Target profilin from Palpitomonas bilix: MNSWKKLLVERLIEEDGAKGAVIWGLDGSVCACAGMSGSEAEFMEVDRVLEDPAEAKLRGVFLNGERFTVLSAPSGQCLKAICGDVVLTAAKSRTTIIAAMHTVSSDKLITTSGKGAEELAQELRESDC

Starting nanobody: QVQLVESGGGSVQAGGSLRLSCAASGYTDTILTVGWFRQAPGKEREGVAALATFGGRTYYADSVKGRFTVSLDNAKNTVYLQMNSLKPEDTALYYCAAGRRFRADRIFKGDYDYWGQGTQVTVSA

Folding the sequences together gives this model.
């Protein structure tokens, strides 16, 4: 098992409760995934949104046939979007894009939805990754 | 579970050098930081040096900058501390530590999850 898969499972699935997650390299290669396939289409859409948040706020985020409404997309580094009861979080480091999906609950919305992806991306940025 | 075993401690005269080693075993895949701490008799354990396992960024306490170098050999799962220009005030029990989270702004014992038993360094005047 590669180090990316262990990080994904421990930090995003087990600790943060994501129902699906993926770590991509900036070229769209899948470093690790679980519960999400990390397809080229998923990567391109998330990358599009991070590169142009204003356009994504107008148009939405389209993943696997569903339209997510953008809740927050500051600075091209982070994205939070929602479709029904599913929240998509994406965060970018110098070398990766990390995405996770969570099912909304009142406790999760208040404290923890997407925190794992954001924290891991920030820790990687601080280590120059 | 991660196990850490330090070696390389000993006695040296001021101005001398030592290299400490820390062999890591177990579930090391999620370790994001490794570091060295030291504790002199009657004092608090203090951070000496740390290294991010992704990216390789290093951090040093002001008291050791320019004299100590931390490094990691991933193939051997071994962390090193090269200590040059040693001073009597460097005398301490040196601990290797590993953590699952990374902080760029400090070397603080509370950020580390796994610890070795320590290796003694004694620097005589």
């Amino acid at each position: 098992m590669n180090s990316w898969k262990k990080l994904l499972v421990e930090r995003l699935i087990e600790e943060d409760g994501a129902k699906g997650a993926v770590i991509w390299g900036l070229d769209g290669s899948v470093c690790a995934c679980a519960g999400m396939s990390g397809s080229e289409a998923e990567f391109m859409e998330v990358d599009r949104v991070l590169e142009d948040p204003a356009e994504a706020k107008l148009r939405g985020v389209f993943l696997n046939g569903e339209r997510f409404t953008v809740l927050s997309a500051p600075s091209g580094q982070c994205l939070k979007a929602i479709c029904g009861d599913v929240v998509l979080t994406a965060a970018k480091s110098r070398t990766t894009i990390i995405a996770a999906m969570h099912t909304v609950s009142s406790d999760k919305l208040i404290t923890t939805s997407g925190k794992g992806a954001e924290e891991l991306a920030q820790e990687l940025r601080e280590s120059d990754c | 579970q991660v196990q850490l075993v330090e070696s390389g401690g000993g006695s040296v005269q001021a101005g001398g050098s030592l290299r400490l080693s820390c062999a890591a075993s177990g579930y090391t895949d999620t370790i994001l930081t490794v570091g060295w701490f030291r504790q002199a008799p009657g004092k608090e354990r203090e951070g000496v040096a740390a290294l991010a396992t992704f990216g390789g960024r290093t951090y040093y306490a002001d008291s050791v900058k320019g004299r100590f170098t931390v490094s990691l050999d991933n193939a051997k799962n071994t962390v090193y501390l090269q200590m040059n220009s040693l001073k009597p005030e460097d005398t301490a029990l040196y601990y290797c530590a590993a953590g699952r989270r990374f902080r760029a702004d400090r070397i603080f014992k509370g950020d580390y999850d796994y610890w070795g038993q320590g290796t003694q360094v004694t620097v005589s005047a």

The site on profilin combined two helices and the chain ends beside them. The N-terminal helix offered hydrophobic Trp4 and Leu7 among charged Lys6, Glu10, Arg11 and Glu15, while the C-terminal helix presented Glu119, Glu123, Leu124, Glu126 and Ser127. Nanobody residues are numbered sequentially along the chain. All structures and effects on binding were computed, and none was tested experimentally.

The first mutant combined Arg101→Lys and Phe102→Tyr in the nanobody's CDR3. Arg101 had formed salt bridges with profilin's Glu15, Glu119 and Glu123, and Phe102 had rested on Glu126 and Ser127. The pair was likely a major setback, and no reliable binding pose emerged. Lysine bridges several carboxylates less readily than arginine, though tyrosine's added hydroxyl could equally have been responsible.

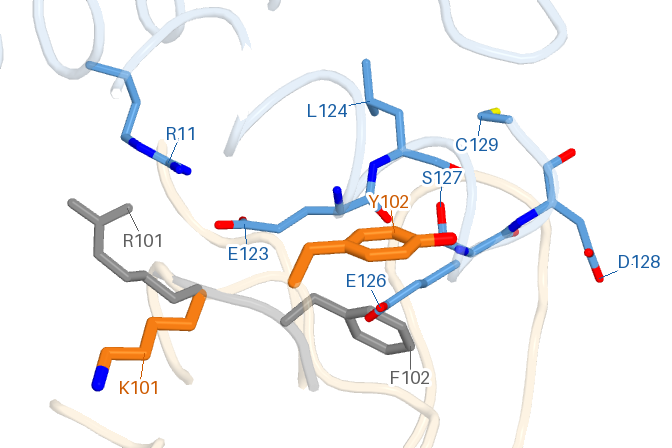
Arg101→Lys and Phe102→Tyr overlaid on the parent pose near profilin's Arg11, Glu123 and Ser127, with old side chains gray, new ones orange and target residues blue. Only one of the repeated predictions is pictured each time, with dashes for its possible hydrogen bonds; the description keeps to bonds found in a majority of the models.

Gly56→Tyr in CDR2, where glycine had no lasting target contact, came with Phe102→Val, which removed the ring lying on the C-terminal helix. The modeled interface was far worse than that of the parent sequence, here still the starting nanobody. With no dependable pose, either the smaller side chain at 102 or the bulkier one at 56 could be suspected.

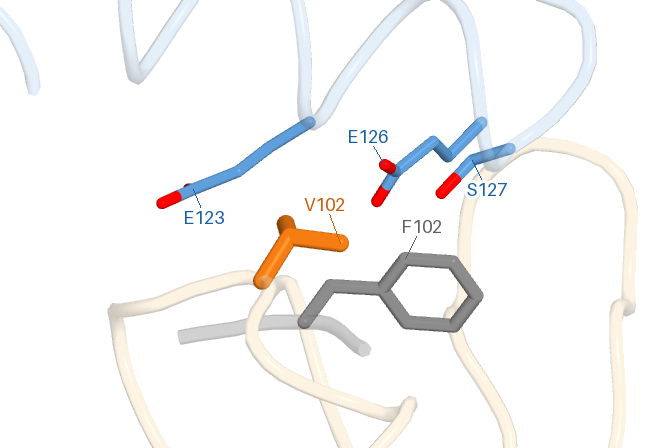
Phe102→Val beside profilin's Glu123, Glu126 and Ser127.

Asp29→Tyr and Gly55→Ser changed a CDR1 residue lying against profilin's Ser3 and Lys6 and a CDR2 residue grazing Ser127 and Cys129. Compared with the parent sequence, the mutant was predicted to bind much more loosely, and its placement was uncertain. Losing a negative charge near Lys6 was one plausible cause.

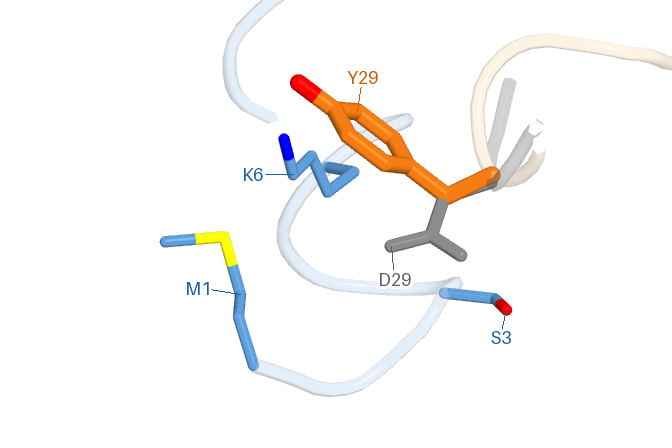
Asp29→Tyr overlaid on the parent pose near profilin's Met1, Ser3 and Lys6.

Asp29→Tyr was then joined by Thr30→Ser and Arg57→Lys. Thr30 had touched profilin's Lys6 and Leu7 and hydrogen-bonded to Glu10, while Arg57 had bonded to the Glu126 backbone and paired with Asp128. This was likely a large step backward. No convincing complex formed in the model, and the three mutations could not be judged separately.

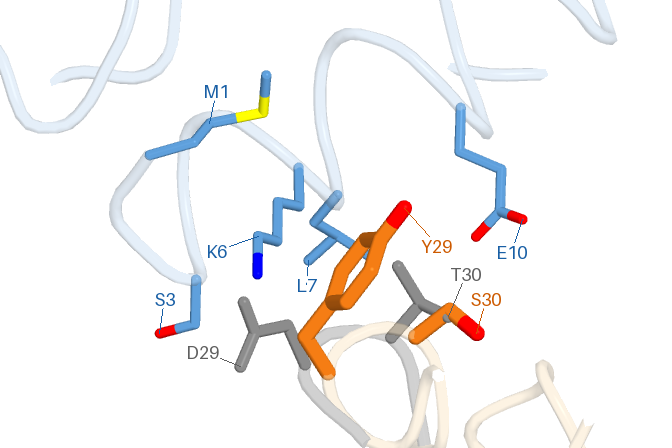
Asp29→Tyr and Thr30→Ser near profilin's Ser3, Lys6, Leu7 and Glu10.

The next mutant carried Phe54→Val and Ala104→His. Phe54 in CDR2 had covered profilin's Trp4, Leu7 and Leu124, and Ala104 in CDR3 had met Glu126. The computed interface fell far below the parent's, without a trustworthy pose. Valine was perhaps too short to cover the hydrophobic patch, or histidine too large for its place.

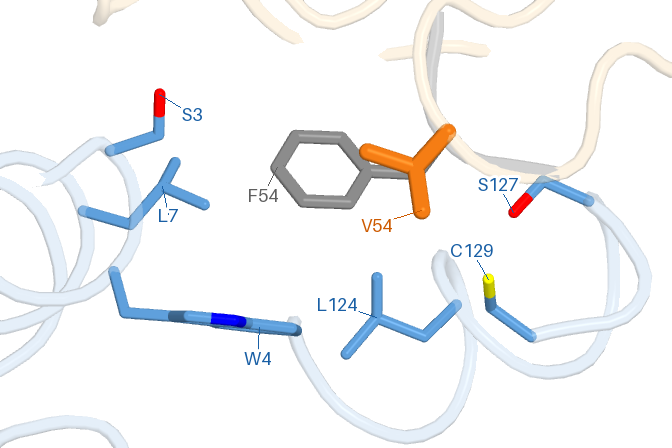
Phe54→Val overlaid on the parent pose near profilin's Trp4, Leu7 and Leu124.

Thr30→Ser and Gly55→Ser were paired next, altering the hydrogen-bond partner of profilin's Glu10 and the glycine near Ser127. Much weaker binding than the parent's was predicted, with no settled pose. Serine retains threonine's hydroxyl, so any harm at position 30 may have come from losing the methyl group.

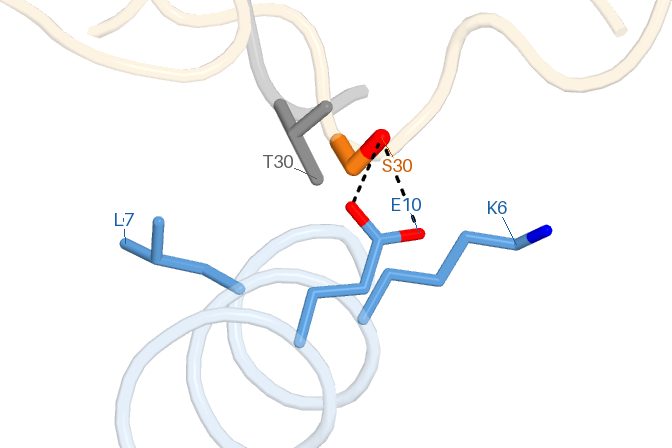
Thr30→Ser beside profilin's Lys6, Leu7 and Glu10.

Asp29→Ala trimmed the side chain next to profilin's Lys6, while Arg100→Ser removed a CDR3 arginine that had bridged Glu10 and Glu15. Together they were likely a severe setback. The model could not place the nanobody reliably, possibly because both mutations erased charges complementary to the N-terminal helix.

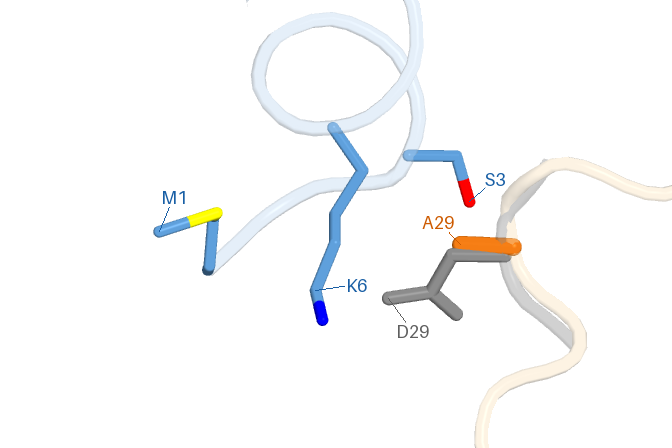
Asp29→Ala overlaid on the parent pose near profilin's Met1, Ser3 and Lys6.

Thr30→Ile, made alone, replaced the small polar residue against profilin's Lys6, Leu7 and Glu10. The predicted interface was far poorer than the parent's and had no dependable geometry. Isoleucine keeps threonine's branching but is larger and cannot hydrogen-bond to Glu10, suggesting that this spot needed both a compact shape and a hydroxyl.

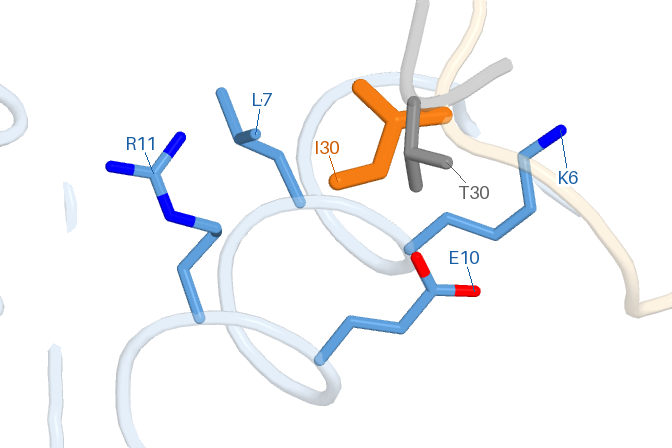
Thr30→Ile beside profilin's Lys6, Leu7, Glu10 and Arg11.

Asp29→Glu lengthened the acid by profilin's Ser3 and Lys6, and Phe54→Tyr added a hydroxyl to the ring on Trp4, Leu7 and Leu124. This mutant was predicted to bind more tightly and became the parent sequence. Glu29 formed a salt bridge with Lys6, reached Met1 and Asn2, and made a backbone hydrogen bond with Ser3. Tyr54 kept the hydrophobic contacts and bonded to the backbone of Ser3, while the nanobody's Val34 and Asn77 engaged Met1. A fuller grip on the N-terminus probably outweighed the loss of Arg101's bridge to Glu15, though neither mutation could claim sole credit.

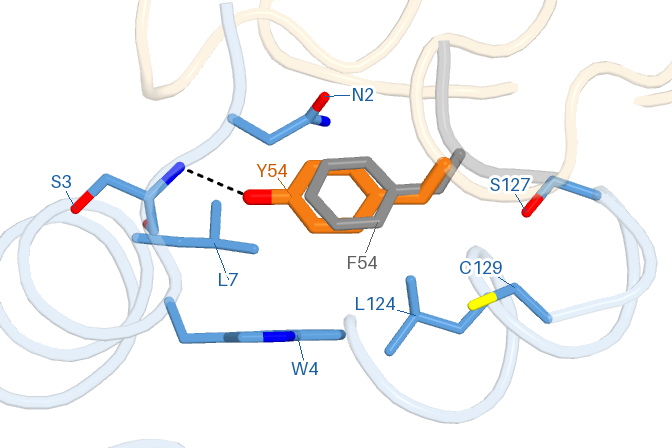
Phe54→Tyr among profilin's Ser3, Trp4, Leu7 and Leu124.

Val34→Met changed a CDR1 residue touching profilin's Met1, and Gly110→Leu a CDR3 residue with no steady target contact. The pair was likely an improvement and was carried forward. Neither new side chain held a contact with profilin. The nanobody's Thr53 and Asn77 now packed against Met1, but Arg57 lost its bridge to Asp128 and two hydrogen bonds disappeared, so the contacts did not readily explain the gain.

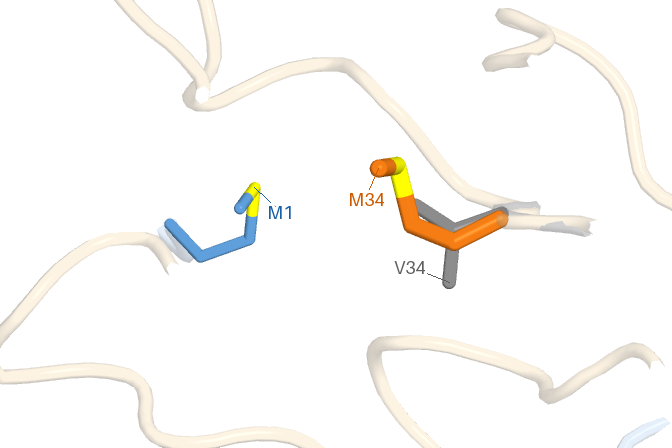
Val34→Met near profilin's Met1.

Ala52→His, Arg101→Asp and Ala104→Lys came together. The alanines had sat by profilin's Ser127 and Glu126, and Arg101 had been bridging Glu15, Glu119 and Glu123 in this parent. The modeled interface was much worse than the parent's, with no credible pose. An aspartate facing three glutamates would be expected to repel them, although crowding from the other mutations may have contributed.

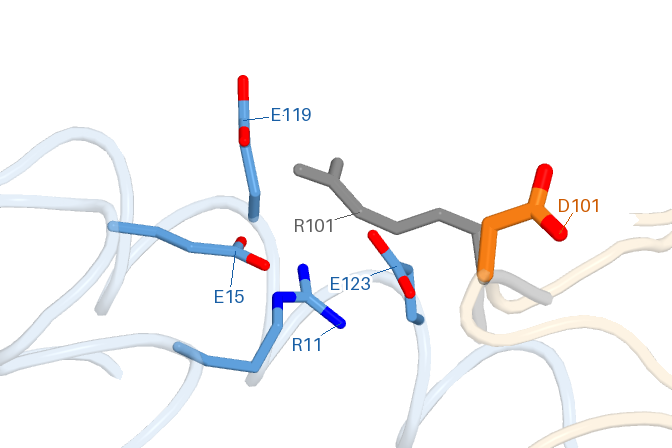
Arg101→Asp overlaid on the parent pose near profilin's Arg11, Glu15, Glu119 and Glu123.

Another mutant combined Tyr54→Phe, Gly55→Ser and Gly99→Ala. Tyr54 had bonded to profilin's Ser3 backbone, Gly55 had skimmed the C-terminal tail, and Gly99 had made no stable contact. Binding was predicted to be tighter than the parent's, and all three were kept. Phe54 stayed on Asn2, Trp4 and Leu7 but gave up Leu124 and the Ser3 bond, while Ala99 remained out of contact. Ser55 hydrogen-bonded to the Ser127 backbone and framework Asn74 to that of Met1, perhaps more than offsetting those losses and Arg57's lost bond to Glu126. Gly55→Ser had appeared in two poor mutants, so its effect apparently depended on the accompanying residues.

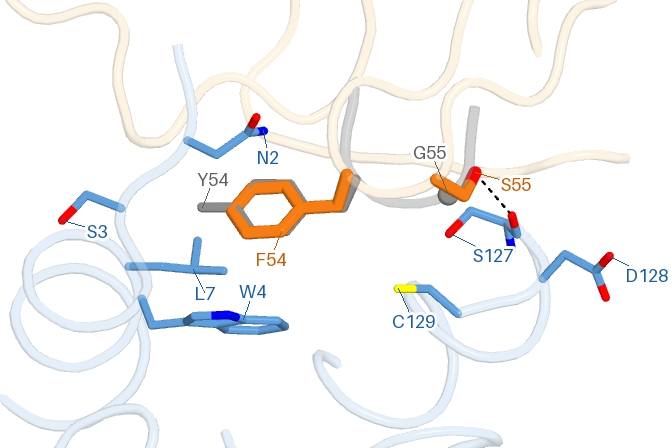
Tyr54→Phe and Gly55→Ser near profilin's Trp4, Leu7, Ser127 and Cys129.

Thr33→Leu altered a single CDR1 residue that had no persistent contact with profilin. It was likely an improvement, and this mutant became the parent sequence. Leu33 made no steady contact either, but Ser55 now packed on profilin's Cys129, Ala104 settled against Glu126, and the nanobody's Asp105 no longer lay close to that like-charged glutamate. The benefit was presumably indirect, through the positioning of neighboring loops.

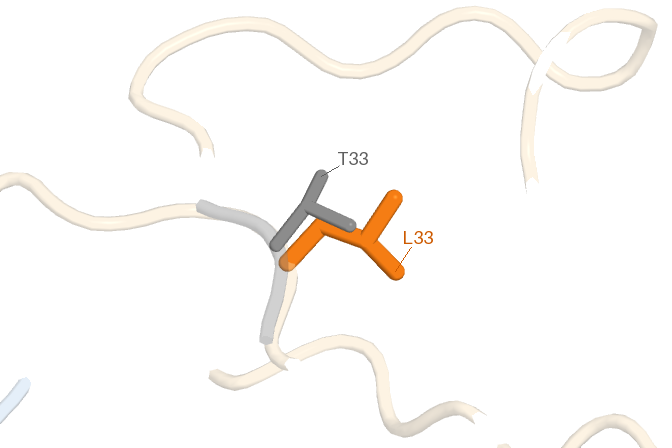
Thr33→Leu, with no target residue close enough to be drawn.

Tyr27→Arg, Phe54→Leu and Arg101→Lys replaced a noncontacting CDR1 residue, the ring on profilin's Trp4 and Leu7, and the arginine bridging Glu119 and Glu123. The computed interface was far inferior to the parent's, and no pose could be trusted. Both a nonaromatic residue at 54 and lysine at 101 had featured in earlier setbacks, so either might have been the cause.

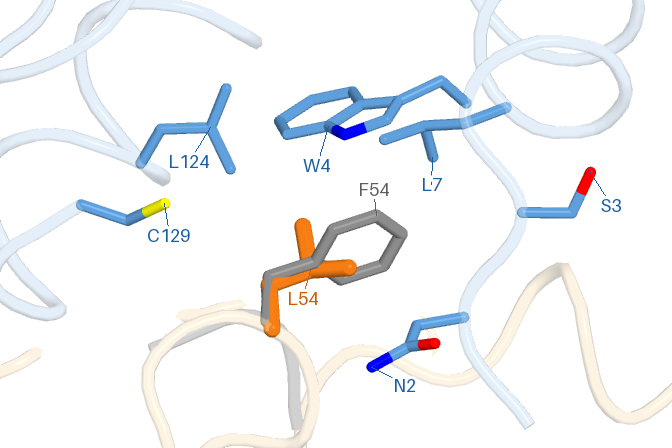
Phe54→Leu overlaid on the parent pose near profilin's Trp4, Leu7 and Leu124.

Glu29→Asp, Ala52→Ser and Ser55→Val followed. Glu29 had spanned profilin's first three residues and Lys6, Ala52 had brushed Ser127, and Ser55 had bonded to the Ser127 backbone. Relative to the parent, the mutant was predicted to bind far more loosely. Asp29 kept the Lys6 salt bridge but no longer reached Met1 or Asn2, Ser52 added little, and Val55 touched Cys129 without making the hydrogen bond. Arg100 also lost both its salt bridges. These losses probably outweighed Arg101's regained bridge to Glu15.

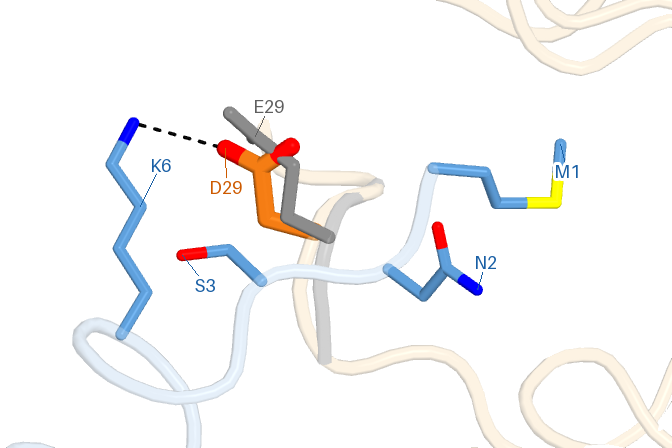
Glu29→Asp beside profilin's Met1, Asn2, Ser3 and Lys6.

Thr30→Ser, Arg101→Glu and Phe102→Leu changed the residues meeting profilin's Glu10, the Glu119–Glu123 pair, and Glu126 and Ser127, respectively. The combination was likely a major setback, leaving no well-defined complex. Placing an acid against the acidic helix was a plausible cause, though the other two positions had also fared poorly whenever changed.

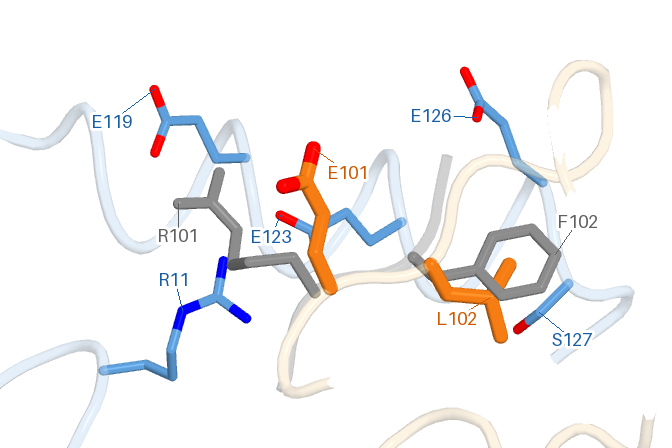
Arg101→Glu and Phe102→Leu overlaid on the parent pose near profilin's Glu119, Glu123, Glu126 and Ser127.

Glu29→Tyr replaced the salt-bridge partner of profilin's Lys6, and Asp111→Glu lengthened a noncontacting CDR3 residue. The predicted interface was much worse than the parent's. Tyr29 lay against Glu10, abandoning Lys6 and the first three residues, while Glu111 made no steady contact. Although Asn74 gained contacts with Met1 and Asn2, losing the acidic anchor at 29 seemed the likeliest explanation.

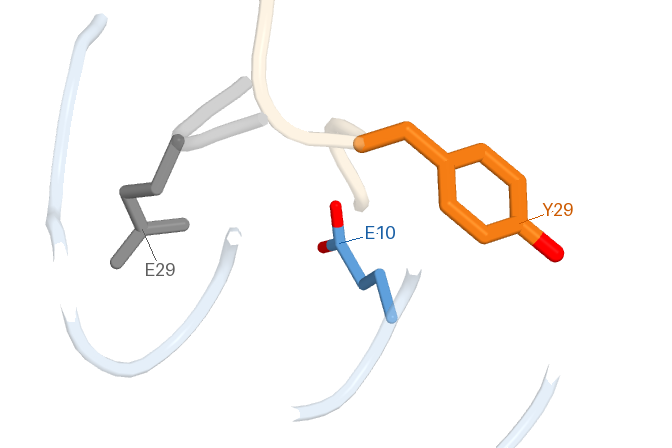
Glu29→Tyr near profilin's Glu10, with the parent nanobody overlaid on the new pose.

The best design was the mutant that introduced Thr33→Leu: QVQLVESGGGSVQAGGSLRLSCAASGYTETILLMGWFRQAPGKEREGVAALATFSGRTYYADSVKGRFTVSLDNAKNTVYLQMNSLKPEDTALYYCAAARRFRADRIFKLDYDYWGQGTQVTVSA

It carried Asp29→Glu, Thr33→Leu, Val34→Met, Gly55→Ser, Gly99→Ala and Gly110→Leu, with position 54 back to phenylalanine. It was predicted to bind far better than the starting nanobody, in a confidently modeled pose.

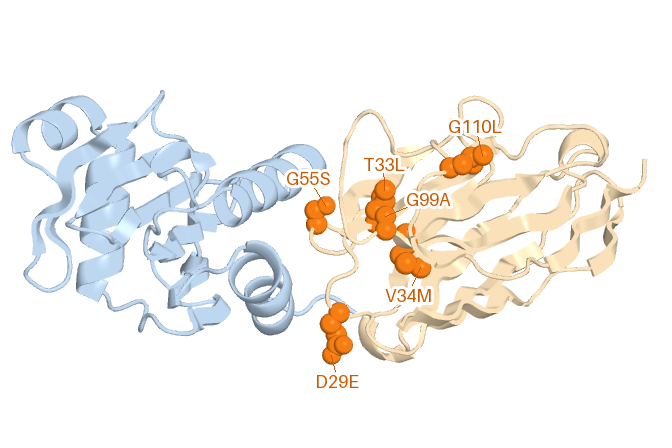
The whole final complex, with profilin pale blue, the nanobody pale orange and side chains that differ from the start shown as orange spheres.

Along profilin's N-terminal stretch, the predictions favored glutamate at nanobody position 29 to reach Lys6 and the chain end, threonine at 30 to bond with Glu10, and an aromatic ring at 54 over Trp4 and Leu7. Thr53 and framework Leu72, Asn74 and Asn77 surrounded the target's Met1. The acidic surfaces suited arginines, with Arg100 facing Glu10 and Glu15 and Arg101 facing Glu119 and Glu123. Toward the C-terminus, the favored design placed Phe102 on Glu126 and Ser127, a small Ala104 against Glu126, and Ser55 where it could bond to the Ser127 backbone. Leucine at 33 appeared to help from behind the interface.

The predictions argued against isoleucine at 30. They also disfavored serine there, tyrosine at 29, aliphatic residues at 54, and replacements for Arg100, Arg101 or Phe102, especially acids at 101, although those lessons came only from mutants carrying several mutations at once.